Side-chain changes in a minibinder against a Pontibacter MarR-family regulator

The starting design was a 74-residue minibinder, modelled with two helices lying against a MarR-family DNA-binding transcriptional regulator from Pontibacter.

Target sequence: MRIEDEIQQKDFKDDHRRMVVNLLFTNNWLNQQFIPFFKQFGLTLQQHNVLSIVRGQQPKPVCFGEVQERMVDRNSNVTRLVDKLIEKGYVTRDICQANRRMIELRLTPKGTELLSQIDEQMPTFFHRFHNLTQEEAVLVSKLLDKLRG

Starting design: SKSRRQALALYRFFARQMAEFFEMYMELLEEKAQSDDDDDASDLEDLMEEAAYYIKQNAENMAFLISDYLKDEQ

A model of the two together, with the target as the first chain:
């Protein structure tokens, strides 16, 4: 469905403004796809993003500041997200022995198992995005990187 | 004016987006109210907060874009 139809607006000021509106709409649409998927696992999108970042650094623990820097949504409240994940038993938080001003985050076995279960379902879920070919997805990624500079 | 019609179209679009996230929020609230499991209720509360976050984001995007469209009338 074209952005003009979704907005009920035929006359954008220019193609760059049309692009910006389309990106904002597409972000809403993506969130509406991901929310039900992660709900199956009792997670929000941002909670899953934190877990993925912590796993990606294994076997090393991750610093709190590193999680903040790597979040897809840089406005995320990482302190609150981590507290929720600790409460759920997926992450542990310790003071770094080498540097007592640093906070280490690690996955628990329960957190690792949860991410494994999600990974098993992720390819099937992502099939919904195959309206774009692999080459088109690569191109979109390059253009989005170029847009940000 | 043409700029005001365009701004109203953007307002209506974002109002619909916010309404969709509000509907999601209300469905989660109803599910939470029916839950017998404290862990499920806590998970649903987190998902409700997520939906509310997107409502806020859409309101902020709306304000930015409407201001930009009306700027050309200065």
């Amino acid at each position: 469905m074209r952005i003009e139809d979704e907005i009920q607006q035929k006359d954008f000021k220019d193609d760059h403004r049309r692009m910006v509106v389309n990106l904002l709409f597409t972000n809403n649409w993506l969130n509406q796809q991901f929310i039900p998927f992660f709900k199956q696992f009792g997670l929000t999108l941002q909670q899953h993003n934190v877990l993925s970042i912590v796993r990606g650094q294994q076997p090393k623990p991750v610093c709190f500041g590193e999680v903040q820097e790597r979040m897809v949504d840089r406005n995320s409240n990482v302190t609150r997200l981590v507290d929720k994940l600790i409460e759920k038993g997926y992450v542990t938080r310790d003071i770094c022995q080498a540097n007592r001003r640093m906070i280490e985050l690690r996955l628990t076995p329960k957190g690792t198992e949860l991410l494994s279960q999600i990974d098993e379902q992720m390819p099937t879920f992502f099939h919904r995005f195959h309206n774009l070919t692999q080459e088109e997805a690569v191109l979109v990624s390059k253009l989005l990187d170029k847009l940000r500079g | 004016s043409k700029s005001r019609r365009q701004a109203l179209a953007l307002y209506r679009f974002f109002a619909r987006q916010m309404a969709e996230f509000f509907e999601m929020y209300m469905e989660l609230l109803e599910e939470k109210a029916q839950s017998d499991d404290d862990d499920d209720a806590s998970d649903l509360e987190d998902l409700m907060e997520e939906a509310a976050y997107y409502i806020k984001q859409n309101a902020e995007n709306m304000a930015f874009l409407i201001s930009d469209y009306l700027k050309d009338e200065q």

The binder's first helix ran from the target's Gln9 and Asp11, in a loop, past its Phe25 and Gln32 to its Lys39. The second set acidic side chains against target Arg80, Lys84 and Lys88, then returned toward target Lys13. All structures and effects on binding described here came from computation, and none was measured. Each candidate carried changes to the binder and was compared with the baseline, the best design up to that point.

(1) The first candidate combined Leu10Ile and Asp72Glu. Leu10 had rested against target Val21, and Asp72 had formed a salt bridge with target Lys13. The likely effect was that binding became neither stronger nor weaker, and the baseline stood. Ile10 only grazed target Val21, while the longer Glu72 paired with both target Lys13 and Arg17. A gain in charge pairing may have offset a loss of packing.

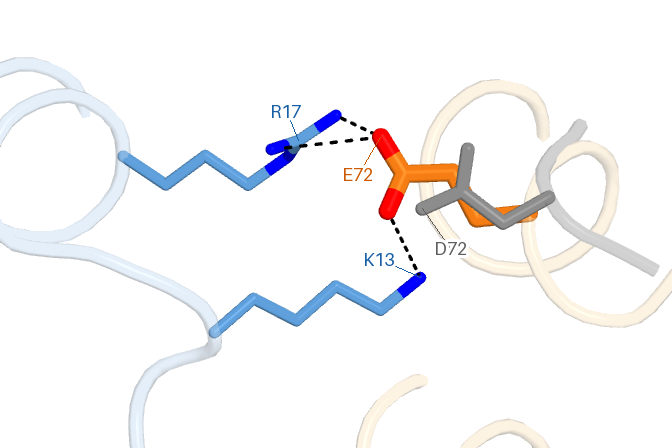
Asp72Glu beside target Lys13 and Arg17, with the old side chain in gray, the new one in orange and target residues in blue. In every panel, a dashed line is a polar contact in that particular model; the text follows the consensus of the predictions, so the two can differ.

(2) Ser42Asp and Asp43Leu altered the second helix. Ser42 had brushed target Lys84, and Asp43 had touched target Gly42 and paired with target Lys88. The changes appeared to leave predicted binding about the same and were not kept. Asp42 formed a salt bridge with target Lys84 but lay near the like-charged target Glu87. Leu43 exchanged a salt bridge for contact with the target's own Leu43, so gains and costs may have balanced.

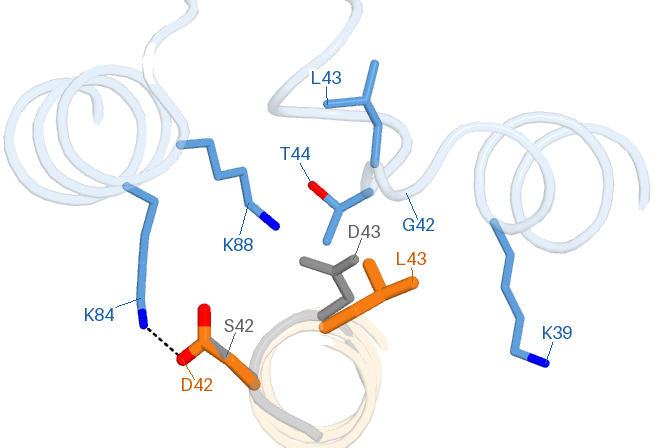
Ser42Asp and Asp43Leu with target Gly42, Leu43, Lys84 and Lys88.

(3) Phe13Leu was paired with Glu50Lys. Phe13 had lain against target Ile7 and Phe25, and Glu50 against target Ile35, Thr44 and Leu45, hydrogen bonding to the backbone of the last. This variant was predicted to bind far less tightly than the baseline. Leu13 kept both partners, whereas Lys50 bonded to target Gln46 instead. Lysine cannot accept a backbone hydrogen bond as glutamate can, although losing the aromatic ring may also have mattered.

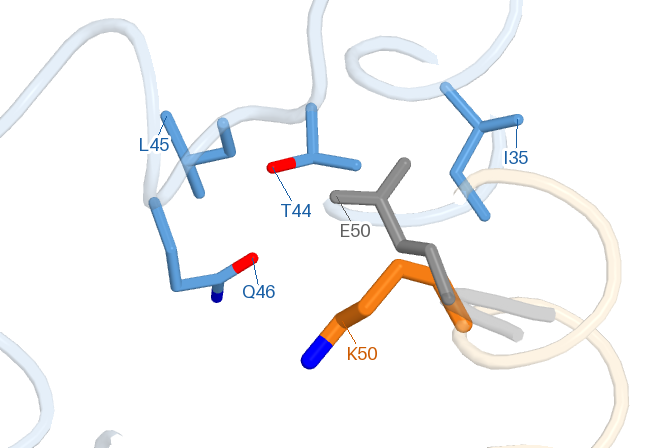
Glu50Lys with target Ile35, Thr44, Leu45 and Gln46.

(4) Leu28Ala and Tyr69Trp replaced residues that had touched target Lys39 and Lys13, respectively. The predicted effect was much weaker binding. Ala28 scarcely reached target Lys39, which also lost its salt bridge to binder Glu31, and Trp69 lay against target Phe12 and Arg17. Either reduced support for the salt bridge or the bulkier ring could have been responsible.

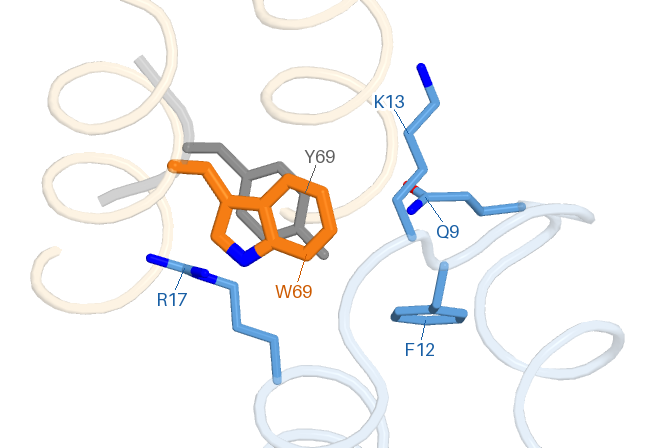
Tyr69Trp with target Phe12, Lys13 and Arg17.

(5) The next candidate carried Glu49Tyr and Leu65Ala. Glu49 had formed a salt bridge with target Arg80, while Leu65 had skimmed target Val20, Val21 and Leu24. The pair appeared to impair modelled binding. Tyr49 lay against the arginine without complementing its charge, and Ala65 made no lasting contact. The cost may have come from the missing salt bridge, reduced nonpolar cover, or both.

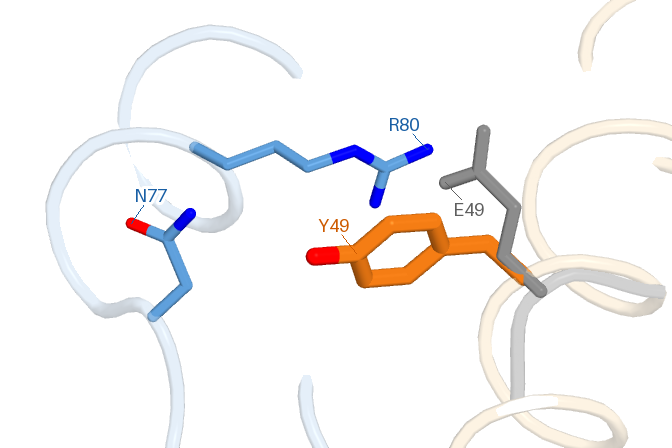
Glu49Tyr with target Asn77 and Arg80.

(6) Asp36Gly changed a residue in the binder's connecting loop that had no stable contact with the target. The variant was computed to bind far less tightly than the baseline. Gly36 made no such contact either, but binder Glu20, Asp43 and Leu47 each lost an interaction. Local contacts did not explain the result; glycine may have loosened the link between the helices.

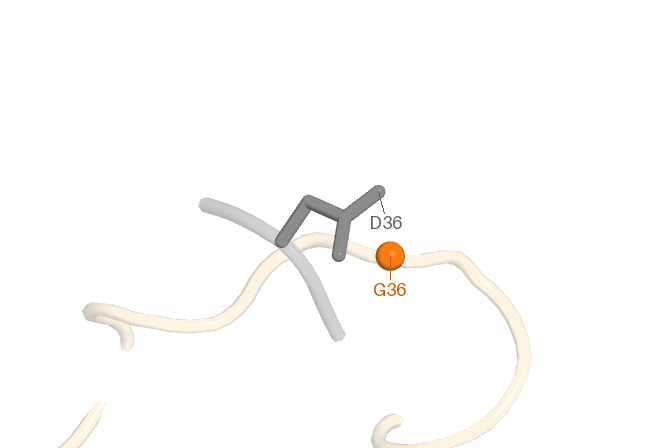
Asp36Gly, with the old binder laid onto the new pose and no target residue near enough to draw.

(7) Ala9Glu lengthened a side chain that had only brushed target Ile7, Gln8 and Gln9. The predicted effect was stronger binding, and this candidate became the baseline. Glu9 lay against target Gln9 and hydrogen bonded to it and to the backbone of target Lys10. Binder Arg5 also gained a salt bridge with target Asp11. The carboxylate probably secured this target loop, outweighing some losses elsewhere on the first helix.

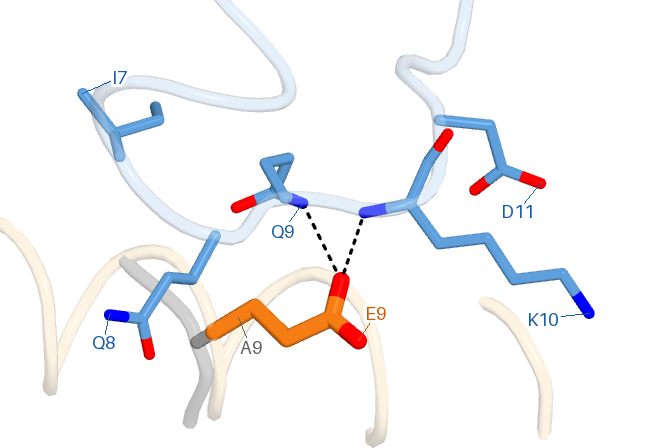
Ala9Glu with target residues Ile7 through Asp11.

(8) Arg5Gln and Met24Tyr were tried together. Arg5 had touched target Lys10 and paired with target Asp11, and Met24 had rested on target Ile35. The changes appeared to impair predicted binding severely. Tyr24 still met the isoleucine, but Gln5 had no steady partner, and binder Glu9 lost its bond to the target backbone. A looser hold on the loop was a plausible cause, though the tyrosine's contribution was not separated.

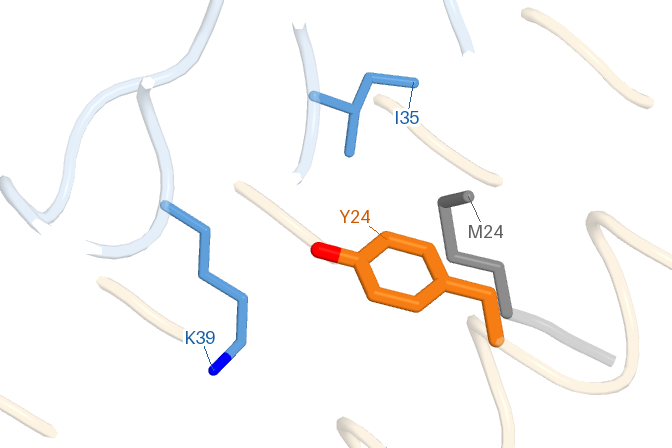
Met24Tyr with target Ile35 and Lys39.

(9) Gln17Met and Phe21Glu altered the middle of the first helix. Gln17 had hydrogen bonded to target Asn28, and Phe21 had covered target Asn28 and Gln32. This variant was expected to bind much less tightly than the baseline. Met17 touched the asparagine without bonding to it, and Glu21 made only glancing contact. The site may need a polar partner, a broad ring, or both.

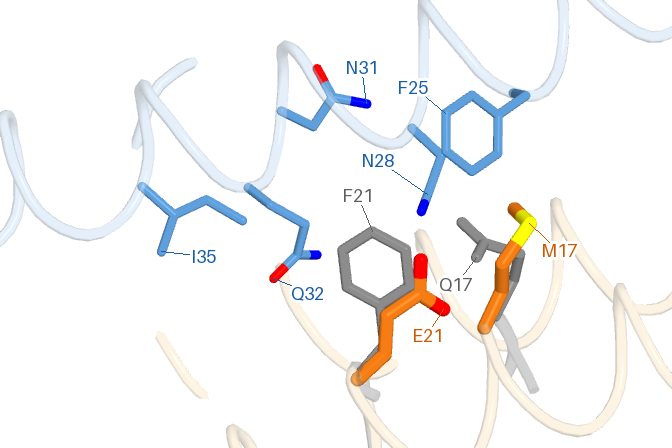
Gln17Met and Phe21Glu with target Phe25, Asn28, Asn31, Gln32 and Ile35.

(10) Gln17Glu and Glu20Ile replaced residues that had hydrogen bonded to target Asn28 and Gln32, respectively. The computed effect was stronger binding, and both changes joined Ala9Glu in the baseline. Glu17 retained the bond to target Asn28, and Ile20 settled against target Gln32, as did binder Met24, which left target Ile35. Nonpolar packing beside a preserved hydrogen bond may have helped, but neither change was tested alone.

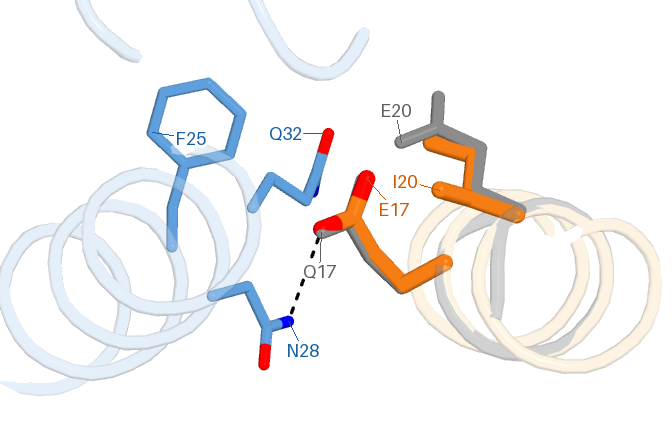
Gln17Glu and Glu20Ile with target Phe25, Asn28 and Gln32.

(11) Gln6Glu was combined with Asp43Leu. Gln6 had hydrogen bonded to target Gln9 and Asp11, and Asp43 had met target Gly42 and Lys88. The pair appeared to impair modelled binding greatly. Glu6 lost both bonds, while Leu43 sat as it had in candidate 2. Since the leucine had been tolerated there, repulsion between Glu6 and target Asp11 seemed the likelier cause, although the backgrounds differed.

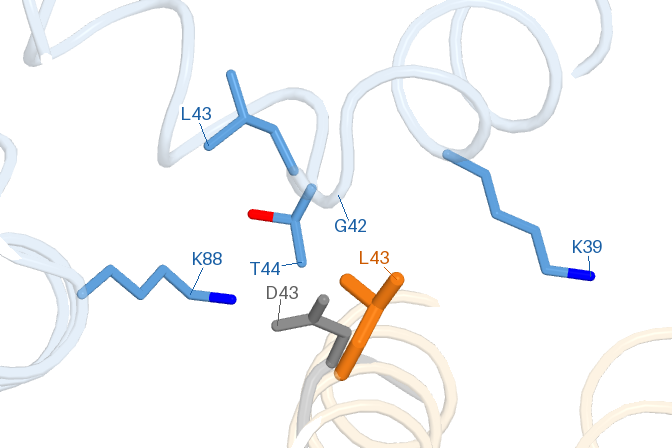
Asp43Leu with target Gly42, Leu43 and Lys88.

(12) Glu9Ala restored the original residue at a position that had bonded to target Gln9 and the backbone of target Lys10. The variant was predicted to bind far less tightly than the baseline. Ala9 hardly reached the target, and binder Arg5 lost its hold on target Lys10 and Asp11. This mirrored candidate 7 and suggested that the glutamate also supported its neighbours' contacts.

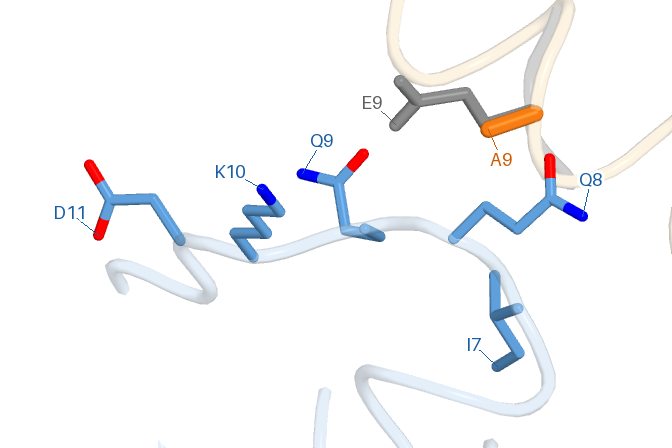
Glu9Ala with target residues Ile7 through Asp11.

(13) Lys2Val replaced a residue in marginal contact with target Asp11. The change appeared to impair computed binding severely. Val2 had no steady partner, and binder Glu9 lost its hydrogen bonds to the target loop. So faint an original contact did not readily explain the effect; longer-range attraction to the aspartate, or valine's poorer fit in a helix, may have contributed.

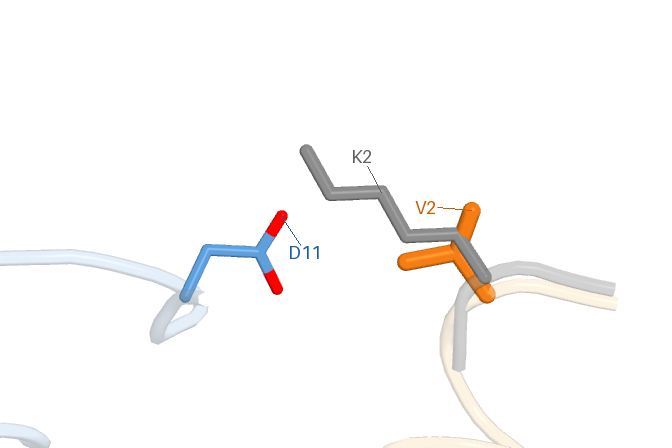
Lys2Val with target Asp11.

(14) Arg16Gln and Leu28Gln came next. Arg16 had hydrogen bonded to the backbone of target Ile7, and Leu28 had lain against target Lys39. The expected effect was much weaker binding. The shorter Gln16 lost steady contact. Gln28 still touched the lysine, but the salt bridge from binder Glu31 disappeared, as in candidate 4. Leucine may help position that pair, though either change could have caused the decline.

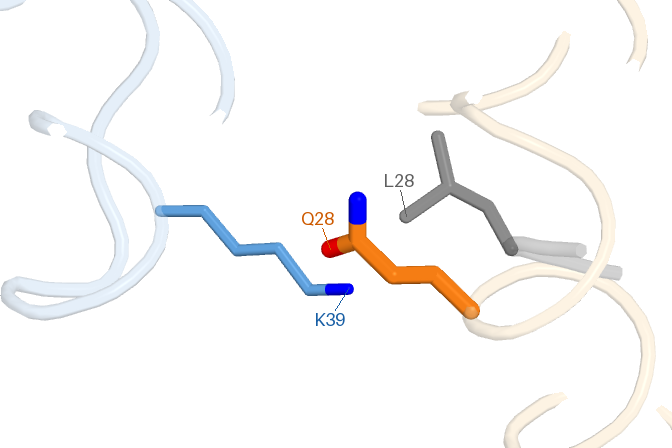
Leu28Gln with target Lys39.

(15) Asn61Ile changed a second-helix residue that had rested against target Leu24. This variant was modelled as binding far less tightly than the baseline. Ile61 kept the same partner, while the distant binder residues Arg5 and Gln6 lost contacts with the target loop. Local packing offered no explanation, although the branched side chain may have shifted the binder's seating.

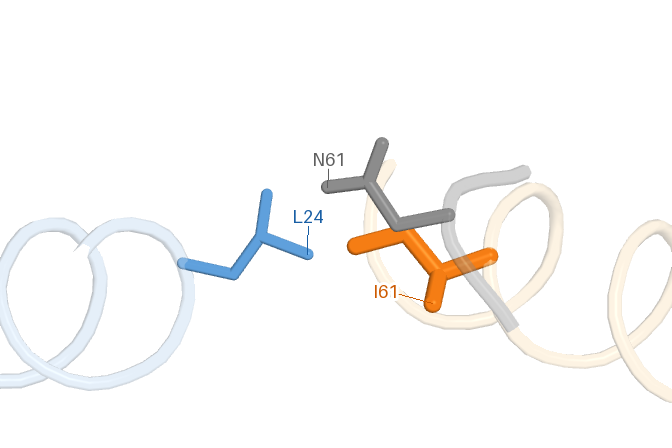
Asn61Ile with target Leu24.

(16) Glu9Ser put a short polar side chain where glutamate had bonded to target Gln9 and Lys10. The predicted effect was weaker binding, a smaller loss than with alanine. Ser9 still lay against target Gln9 but made neither hydrogen bond, and binder Arg5 lost its salt bridge. Serine probably preserved some packing while lacking glutamate's reach and charge.

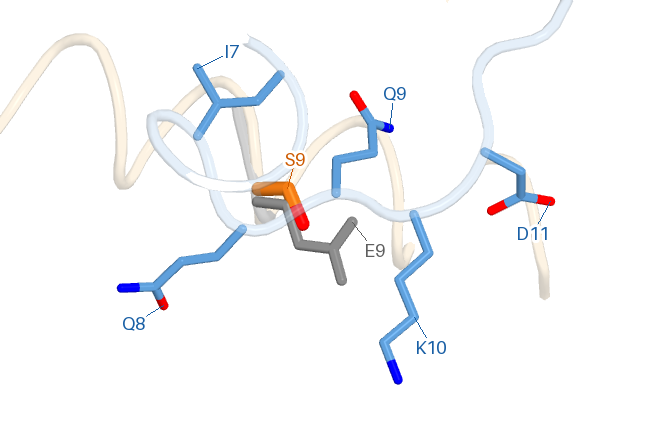
Glu9Ser with target residues Ile7 through Asp11.

(17) Leu10Asn replaced a residue that had touched target Gln9 and Val21 and bonded to the former through its own backbone. The change appeared to impair predicted binding greatly. Asn10 only skimmed target Ile7 and Gln9, and binder Arg5 and Gln6 lost loop contacts. Because isoleucine had been tolerated in candidate 1, albeit alongside another change, nonpolar character seemed to matter here.

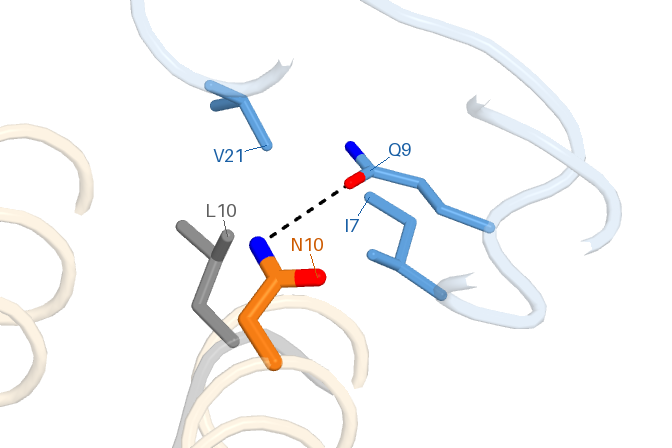
Leu10Asn with target Ile7, Gln9 and Val21.

The best design overall was candidate 10, which carried Ala9Glu, Gln17Glu and Glu20Ile. It was predicted to bind far better than the starting design, and its interface was modelled with confidence.

Final design: SKSRRQALELYRFFAREMAIFFEMYMELLEEKAQSDDDDDASDLEDLMEEAAYYIKQNAENMAFLISDYLKDEQ

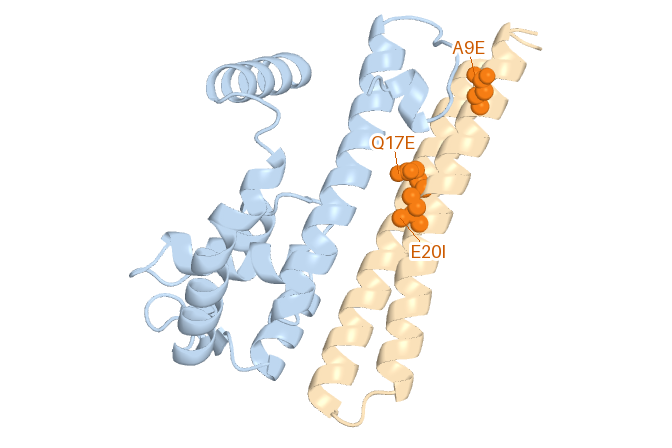
The whole final complex, with the target in pale blue, the binder in pale orange and the side chains that differ from the start as orange spheres.

At the target's Gln9 to Asp11 loop, the predictions favored a polar network built around binder Glu9, which outperformed both serine and alanine. They also favored retaining binder Lys2 and a nonpolar residue at position 10, with less direct support for Arg5 and Gln6. Along the target surface from Val21 to Lys39, the preferred binder offered aromatic rings at 13 and 21, a hydrogen-bonding side chain at 17, nonpolar side chains at 20 and 28, and an acid at 31. On its second helix, acids at 43, 46 and 49 faced target Lys88, Lys84 and Arg80, and binder Glu50 engaged the backbone of target Leu45. These latter assignments rested on paired changes or modelled contacts alone, and position 43 tolerated leucine in one setting.

The predictions argued against shortening binder Glu9, making position 10 polar and, less certainly, placing an acid at 6 or 21 or a positive charge at 50. They also disfavored valine at 2, glycine at 36 and isoleucine at 61, so a binder residue with little or no target contact was not necessarily free to change.